Client: My minibinder covers a patch of strands, loops and a short helix on the Hedgehog/Intein (Hint) domain-containing protein from Nereida. What does that surface offer?

The target sequence, possibly a single domain: MEPKMAGRTAEQVNTYARTDHSNGVHELHTSGFVPGTLIMTAEGELPVEYLNAGDRIVSRNRGLVRLHGVHQSSDILDPIHMSAHALGPDVPRGHLSLRTDQPVLLRNWLAKALRGTPQAIIYAEKLVNGETIVRGTKRRTTLLHLQFDAPQIIYVNGLEMIVERARIASLTE

The starting binder: DDDDDDSDEEREKRRKRREWLKNQKPPPVPSGMTPEETKAFLKMVREAYKKEGVDPKKKQLVAATQIRVLGEFLDKYGKLNNQ

This is the structural model for those sequences.
């Protein structure tokens, strides 16, 4: 078995339970970000609430990819609050709040420090340390859901994060 | 038409986006790049600055160029998933 966690968050599991894909035409699943979250784009880092369809987003796997759309929702959020520099210098850049189930890709020194592996995909809630990374209380908040035509690894406040919306993969988790 | 209500909110969003980009600092080199990758990336950045005539005093343009070049570099050299 490889030391990386390939297949843990990118695995296809047949939980394609609903067939409203024709009406839910875009990837509005679990990869929403709160306002103030910094997304690396071809024009610079931008708060997610300033993004538009057509913006070119820096993707680790694909270079520059077109943002297909942004949809806003109001959801009950279980936030993980991460202080600036909690994982190292400028990691994250500034304060970062994440959904508990946001997959974070850790590489190099971060994965070694936390898991003993060269890279790892870790949900945000597993990064809680009680000091600089803490869980918050549930609250209703605005989420901006980034939509792409294929799964992406994007830069979010300097961290690599998986925005996953293969139709099947999204529904598995 | 459908612009009028959105134009005030959209105008403010566009203004805030513009101000944000004007004041941004160049982002750090992404985590996980080797020294060799970092050197190659920074070489591409310097070449882009020269080729495109980027004025180093225009901080917004400097940052935007660096980020665009990062995307190009990652497409060529830094792909995670080539497996």
């Amino acid at each position: 078995m490889e030391p990386k966690m390939a297949g843990r968050t990118a695995e296809q599991v047949n939980t394609y339970a609903r067939t409203d894909h024709s009406n839910g035409v875009h990837e509005l699943h679990t990869s929403g970000f709160v306002p103030g979250t910094l997304i690396m784009t071809a024009e610079g880092e931008l708060p997610v609430e300033y993004l538009n369809a057509g913006d070119r987003i820096v993707s680790r796997n694909r270079g520059l990819v077109r943002l297909h759309g942004v949809h806003q929702s109001s959801d009950i959020l279980d936030p993980i609050h991460m202080s600036a520099h909690a994982l190292g210098p400028d990691v994250p850049r500034g304060h970062l709040s994440l959904r508990t189930d946001q997959p974070v890709l850790l590489r190099n020194w971060l994965a070694k420090a936390l898991r003993g592996t060269p890279q790892a995909i870790i949900y945000a809630e597993k990064l809680v340390n009680g000091e600089t990374i803490v869980r918050g209380t549930k609250r209703r908040t605005t989420l901006l859901h980034l939509q792409f035509d294929a799964p992406q690894i994007i830069y979010v406040n300097g961290l690599e994060m998986i925005v996953e919306r293969a139709r099947i993969a999204s529904l598995t988790e | 038409d459908d612009d009028d209500d959105d134009s005030d909110e959209e105008r403010e969003k566009r203004r805030k986006r513009r101000e944000w980009l004007k004041n941004q600092k160049p982002p750090p080199v992404p985590s996980g790049m080797t020294p060799e990758e970092t050197k190659a990336f920074l070489k591409m950045v310097r070449e882009a600055y020269k080729k495109e005539g980027v004025d180093p005093k225009k901080k917004q343009l400097v940052a935007a160029t660096q980020i665009r070049v990062l995307g190009e570099f990652l497409d060529k050299y830094g792909k995670l998933n080539n497996q």

Consultant: The binder's first helix lies over target L46 and Y50, beside acidic E43 and D55. A proline-rich binder loop crosses target M40, R93 and Y155, and the third helix reaches target A42, V58 and R60. Every structure and outcome here comes from prediction, with no binding measured. Each design is compared with the template, the best binder so far.

Client: Binder L80, in the third helix, has no consistent target contact. Is the binder predicted to be worse after L80Y?

Consultant: No, it should bind about the same. The tyrosine reaches target N14, R107 and Q119, but these contacts apparently add little. The starting binder remains the template.

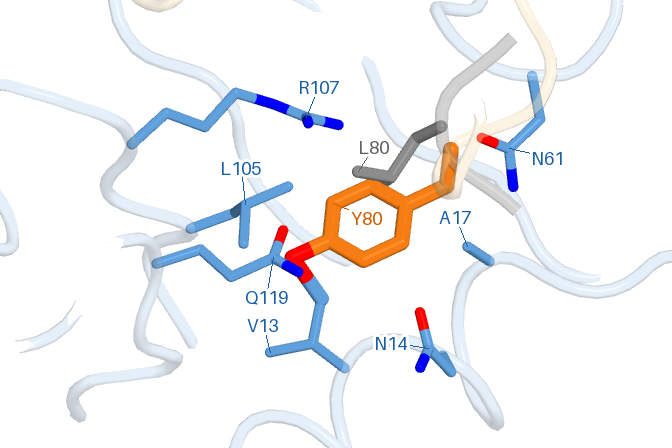
L80Y near target N14, R107 and Q119, with the old side chain gray, the new one orange and target residues blue. In every panel, a dashed line is a polar contact in that particular model; the description keeps to bonds found in a majority of the models.

Client: S31, in the binder's loop, grazes target G158 and E160. Would S31H help or hurt?

Consultant: Neither, really, in the prediction. Histidine rests against target V91, perhaps just trading one marginal contact for another. The template keeps serine.

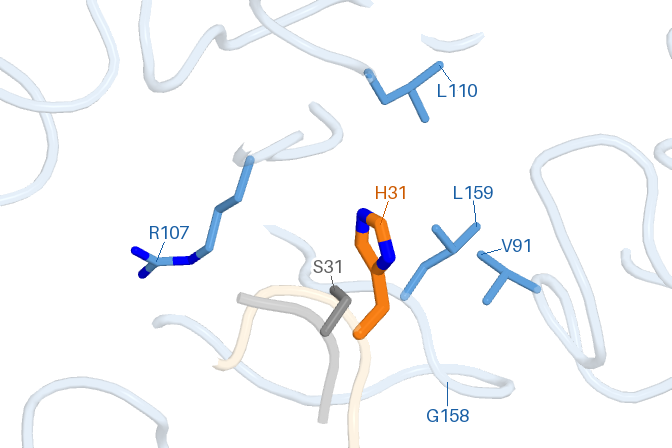
S31H with target V91, R107 and G158.

Client: Binder I67, in the third helix, sits against target A42. Would I67K be a gain or a loss?

Consultant: A predicted loss, and the model cannot place the binder reliably. A long, charged side chain may be hard to accommodate so close to the target's backbone. Isoleucine stays.

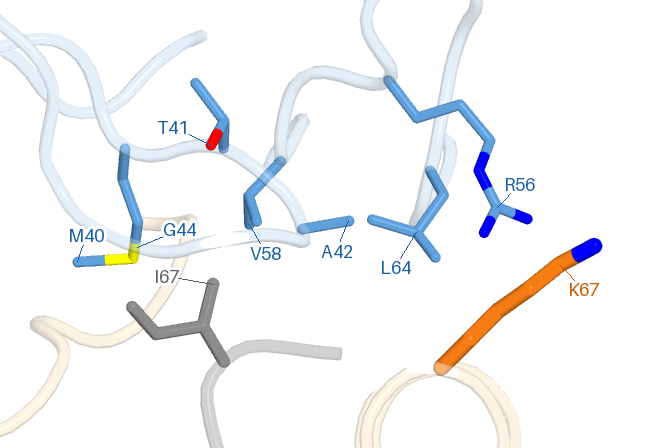
I67K overlaid on the template's pose, with target M40, T41, A42 and G44.

Client: Binder R17, in the first helix, forms salt bridges with target E43 and D55, lies against L46 and Y50, and hydrogen-bonds to the Y50 backbone. Binder D75, in the third helix, brushes target R62 and G63. Judge R17S/D75E: does binding drop?

Consultant: No, predicted binding holds steady, and the template stands. S17 keeps only target L46, while E75 settles against target G63. Other contacts rearrange, with binder E10 picking up target N52 and binder L70 leaving target V58. The salt bridges seem dispensable here, though compensation could mask their loss.

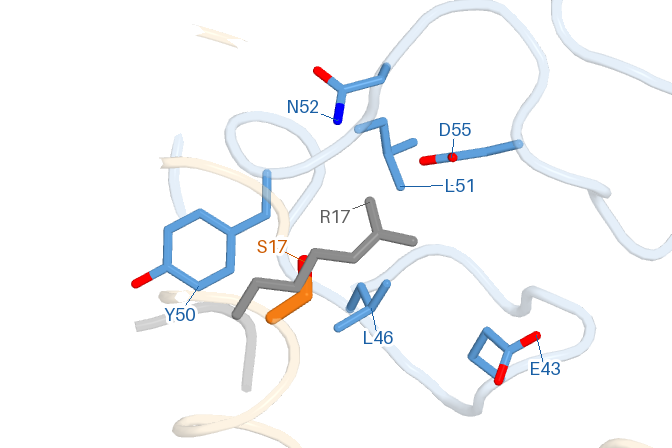
R17S with target E43, L46, Y50 and D55.

Client: Binder P30, in the loop, rests on target Y155, and G71, in the third helix, skims target G63 and L64. Is P30F/G71S a worse binder?

Consultant: Yes, it is predicted to bind worse, with no dependable placement, so it is set aside. Losing proline may loosen the loop, or serine may crowd a spot where glycine fits. Either could be responsible.

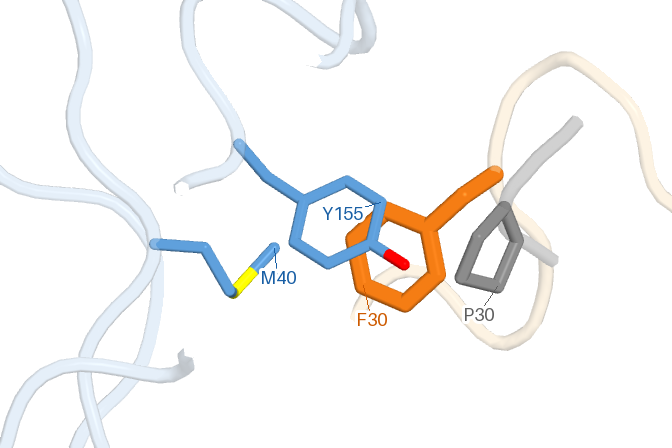
P30F with target M40 and Y155.

Client: R17W/P28I replaces the binder's salt-bridging arginine and a loop proline that touches target R93. Help or hurt?

Consultant: Hurt, and badly, by the prediction. No trustworthy complex emerges, and the template is unchanged. Tryptophan could be too bulky beside target L46 and Y50, or the loop could need proline's rigidity.

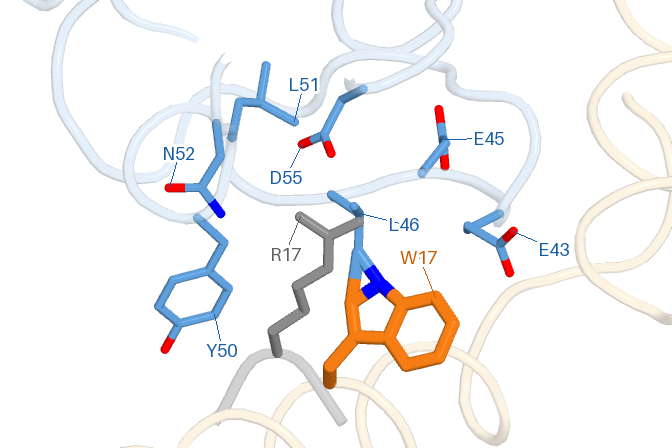
R17W with target E43, L46, Y50 and D55.

Client: R17K/P30A changes the binder residues facing the target's acidic pair and Y155. A gain or a loss?

Consultant: A loss in the model, which leaves the binder's position uncertain, so neither is kept. Retaining a positive charge is not enough for this pair. Since serine was tolerated at position 17, I suspect the missing proline, although lysine isn't cleared.

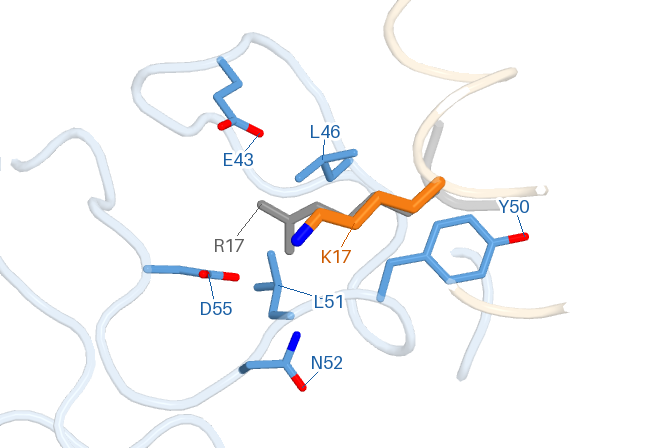
R17K with target E43, Y50 and D55.

Client: Judge R17Y/G78Q, which replaces that same arginine and a third-helix glycine just within reach of target R60. Does binding drop?

Consultant: Yes, predicted binding drops sharply, and the pair is discarded. Without a reliable structure I can only infer crowding, from an aromatic ring at position 17 or a much longer side chain at 78.

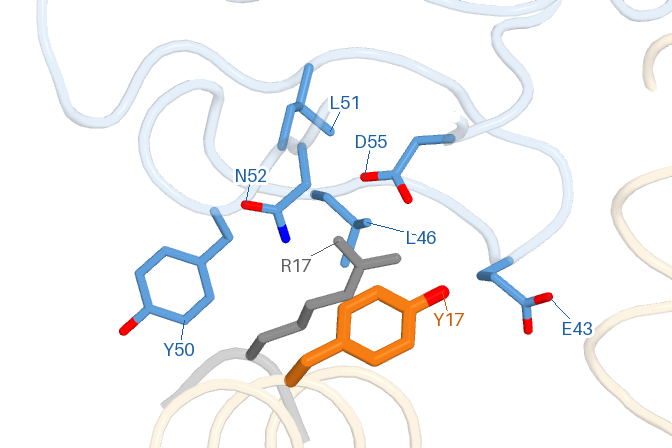
R17Y with target E43, L46, Y50 and D55.

Client: Binder D75 and G78 lightly touch the target's R60 to G63 stretch. Is the binder worse after D75E/G78A?

Consultant: No, it is predicted to bind better, and this becomes the template. E75 lies against target G63, and A78 against target N61. Glutamate reaches farther than aspartate, alanine adds a methyl group, and both favor a helix more than the residues they replace. Neither appears alone, so I cannot divide the credit.

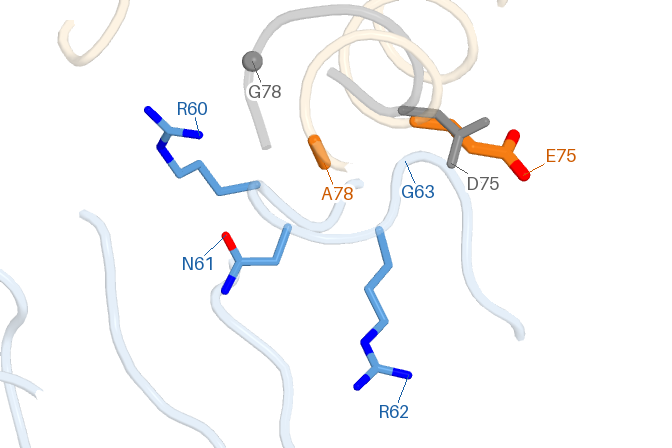
D75E/G78A with target R60, N61, R62 and G63.

Client: Binder K13, in the first helix, leans on target Y50 and hydrogen-bonds to N52 and the L51 backbone. Would K13F help or hurt?

Consultant: Neither, really, as modelled. Phenylalanine covers target Y50 and N52 without the hydrogen bonds, while binder R17 loses its salt bridge to target E43 and its packing against Y50. The ring's contact may offset those losses. The template keeps lysine.

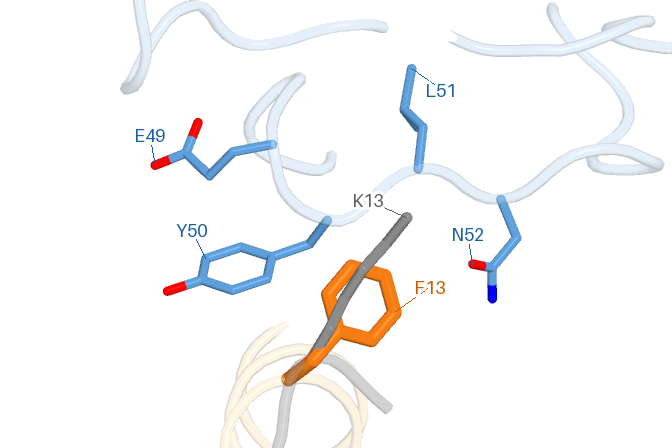
K13F with target Y50, L51 and N52.

Client: What about R17G/P30A, at the binder's contacts with the acidic pair and target Y155? A gain or a loss?

Consultant: A large predicted loss, with no credible binding arrangement, so the template stands. Glycine removes the side chain altogether and may destabilize the first helix, on top of any cost from losing the proline.

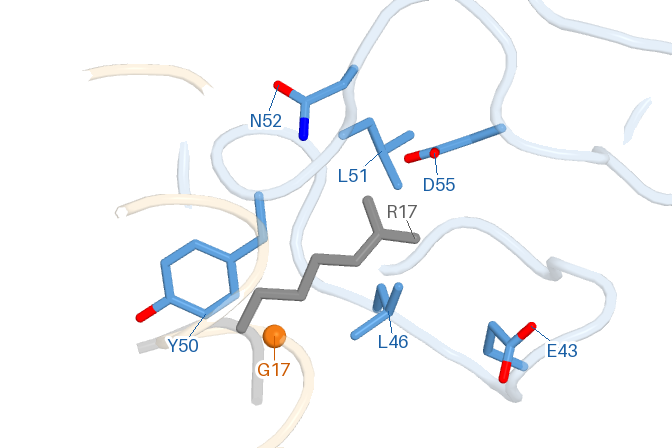
R17G with target E43, L46, Y50 and D55.

Client: Binder K16, also in the first helix, lies against target Y50. Judge K16R: does binding drop?

Consultant: No, it is expected to hold steady. Arginine meets the same tyrosine, so either long, basic side chain seems to serve. Lysine stays.

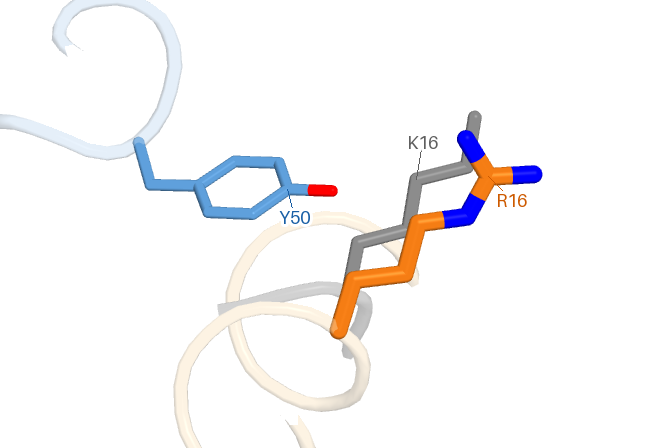
K16R with target Y50.

Client: In the binder's third helix, R68 grazes target A42 and L64, and L74 presses against target R60. Is R68E/L74A a worse binder?

Consultant: Yes, far worse in the prediction, which cannot settle on a placement. Alanine gives up leucine's nonpolar bulk, and glutamate reverses a charge near an acidic part of the target. Either might do the damage, and neither is kept.

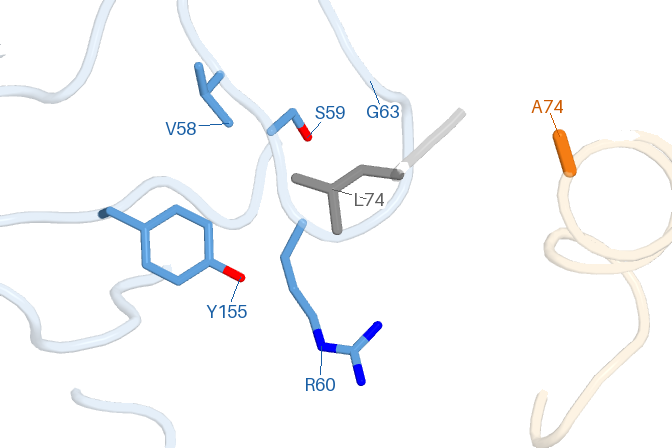
L74A overlaid on the template's pose, with target V58, R60 and Y155.

Client: In this template, binder I67 touches target A42 and G44. Would I67T help or hurt?

Consultant: Help, with a large predicted gain that makes it the template. Threonine nestles against target M40 and G44 and hydrogen-bonds to the backbone of T41 and G44. Binder R68 also closes onto target A42, though binder Q24 loses its bond to the E45 backbone. Threonine branches like isoleucine but is smaller and carries a hydroxyl, which probably suits the exposed backbone of this turn. As a lone substitution, it earns the credit.

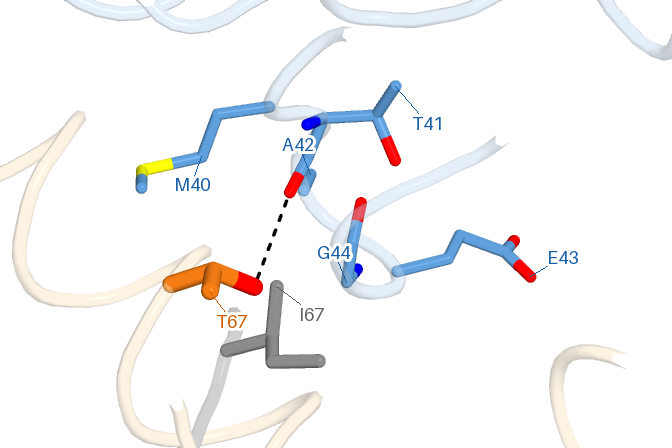
I67T with target M40, T41, A42 and G44.

Client: Binder K59 and Y77, both in the third helix, make no lasting target contact. Is K59P/Y77L a gain or a loss?

Consultant: A predicted gain, and the new template. P59 stays clear of the target, L77 only brushes target R60, and binder A78 now rests against target R62. These contacts hardly explain the result, which may reflect the binder's own fold.

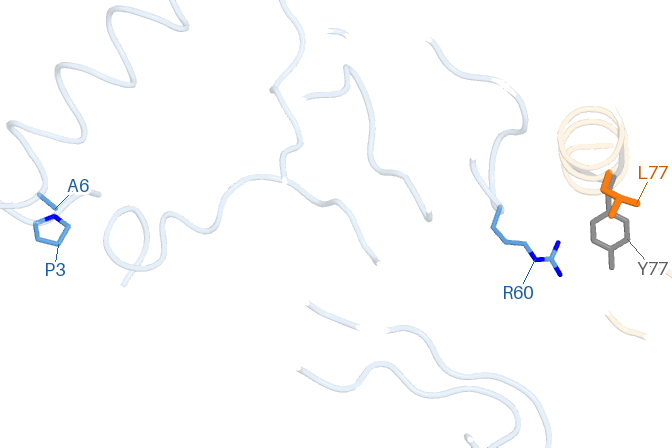
Y77L with target P3, A6 and R60.

Client: Binder Q24, in the loop, hydrogen-bonds to the target's E43 backbone, and E37, in the second helix, forms a salt bridge with target R60. Judge Q24L/E37S: does binding drop?

Consultant: Yes, steeply in the model, so both are rejected. L24 touches target G44, S37 loses contact, and the binder shifts. Binder P28 leaves target D90 and R93, and binder T67 loses its bond to the T41 backbone. The replaced polar residues may help align the binder, though their effects can't be separated.

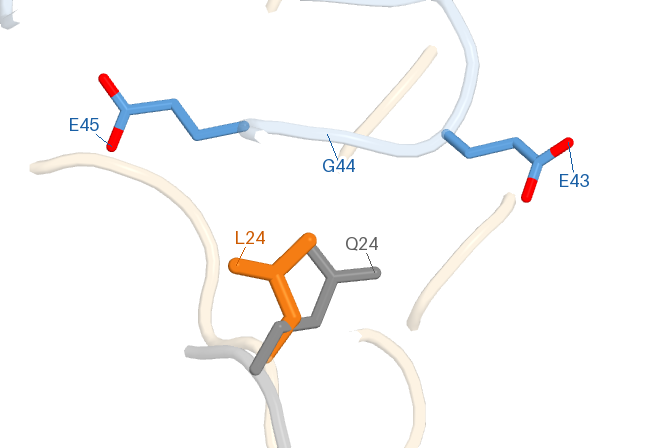
Q24L with target E43, G44 and E45.

Client: Binder K13 still meets target Y50, L51 and N52. Binder R68 now rests on target A42, with a hydrogen bond between their backbones. Is K13R/R68E a worse binder?

Consultant: Yes, it is predicted to bind far worse, and the template stays. The binder docks differently, with E68 against target Y123. R13 keeps lysine's partners and adds a bond to the target's E49 backbone. That points toward R68E, perhaps through repulsion from target E43, though it is never seen alone.

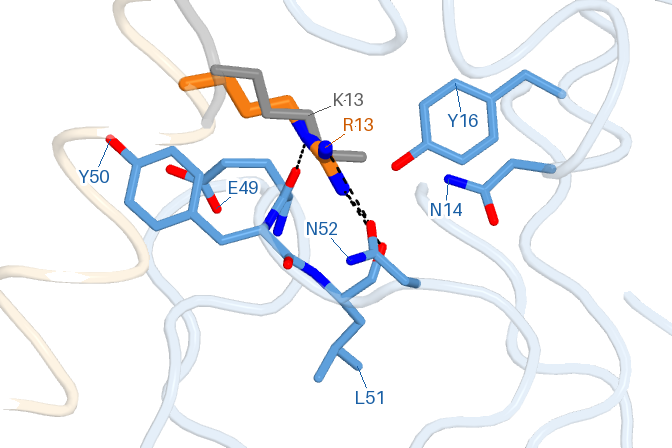
K13R with target E49, Y50, L51 and N52.

Client: Binder L77 skims target R60, and A78 sits against target R62. Would L77A/A78S help or hurt?

Consultant: Neither, really, by the prediction, so the template is retained. A77 loses touch with the target, while S78 keeps R62 and hydrogen-bonds to the target's N61 backbone. Small side chains appear acceptable at this edge.

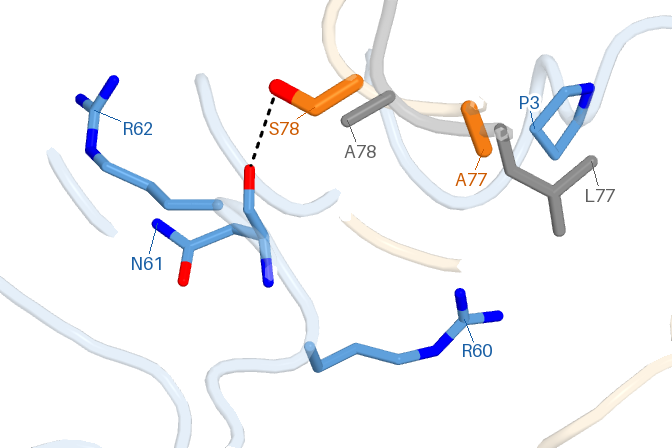
L77A/A78S with target R60, N61 and R62.

Client: Which design is best overall?

Consultant: The one carrying K59P/I67T/D75E/Y77L/G78A. Its modelled interface is confident, and it is predicted to bind far better than the starting binder.

Its sequence: DDDDDDSDEEREKRRKRREWLKNQKPPPVPSGMTPEETKAFLKMVREAYKKEGVDPKKPQLVAATQTRVLGEFLEKLAKLNNQ

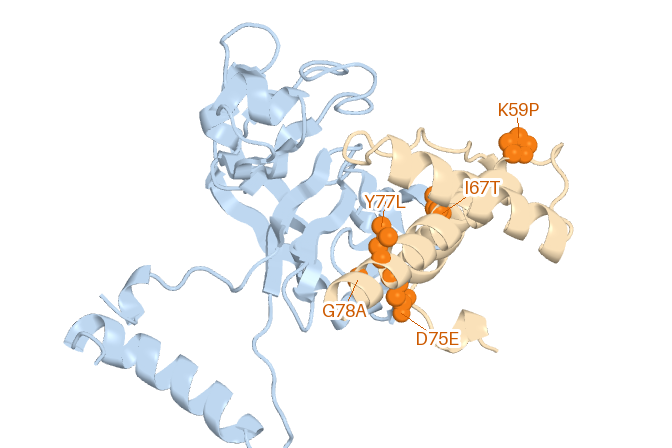
The whole final complex, with the target pale blue, the binder pale orange and side chains that differ from the start as orange spheres.

Client: So what does this target want from a binder?

Consultant: Most clearly, the predictions favor threonine at binder position 67, small and polar enough to hydrogen-bond with the target's T41 to G44 backbone. Lysine there does worse than the original isoleucine.

On the first helix, binder W20 and L21 cover the patch around target L46, though neither is varied here. Around target Y50, the predictions accept lysine or phenylalanine at binder position 13, and lysine or arginine at 16. Position 17 takes arginine and, in one pairing, serine, while designs with aromatics, glycine or lysine there fare worse.

The remaining preferences come from paired substitutions and are less certain. The predictions favor keeping the binder's loop prolines P28 and P30, polar Q24 by the target's E43 backbone, and acidic E37 and nonpolar L74 against target R60. They also favor the combination of E75 with a small residue at 78, and of P59 with L77. Avoid an acidic residue at binder position 68, be wary of enlarging G71, and expect little from extra contacts at 31 or 80.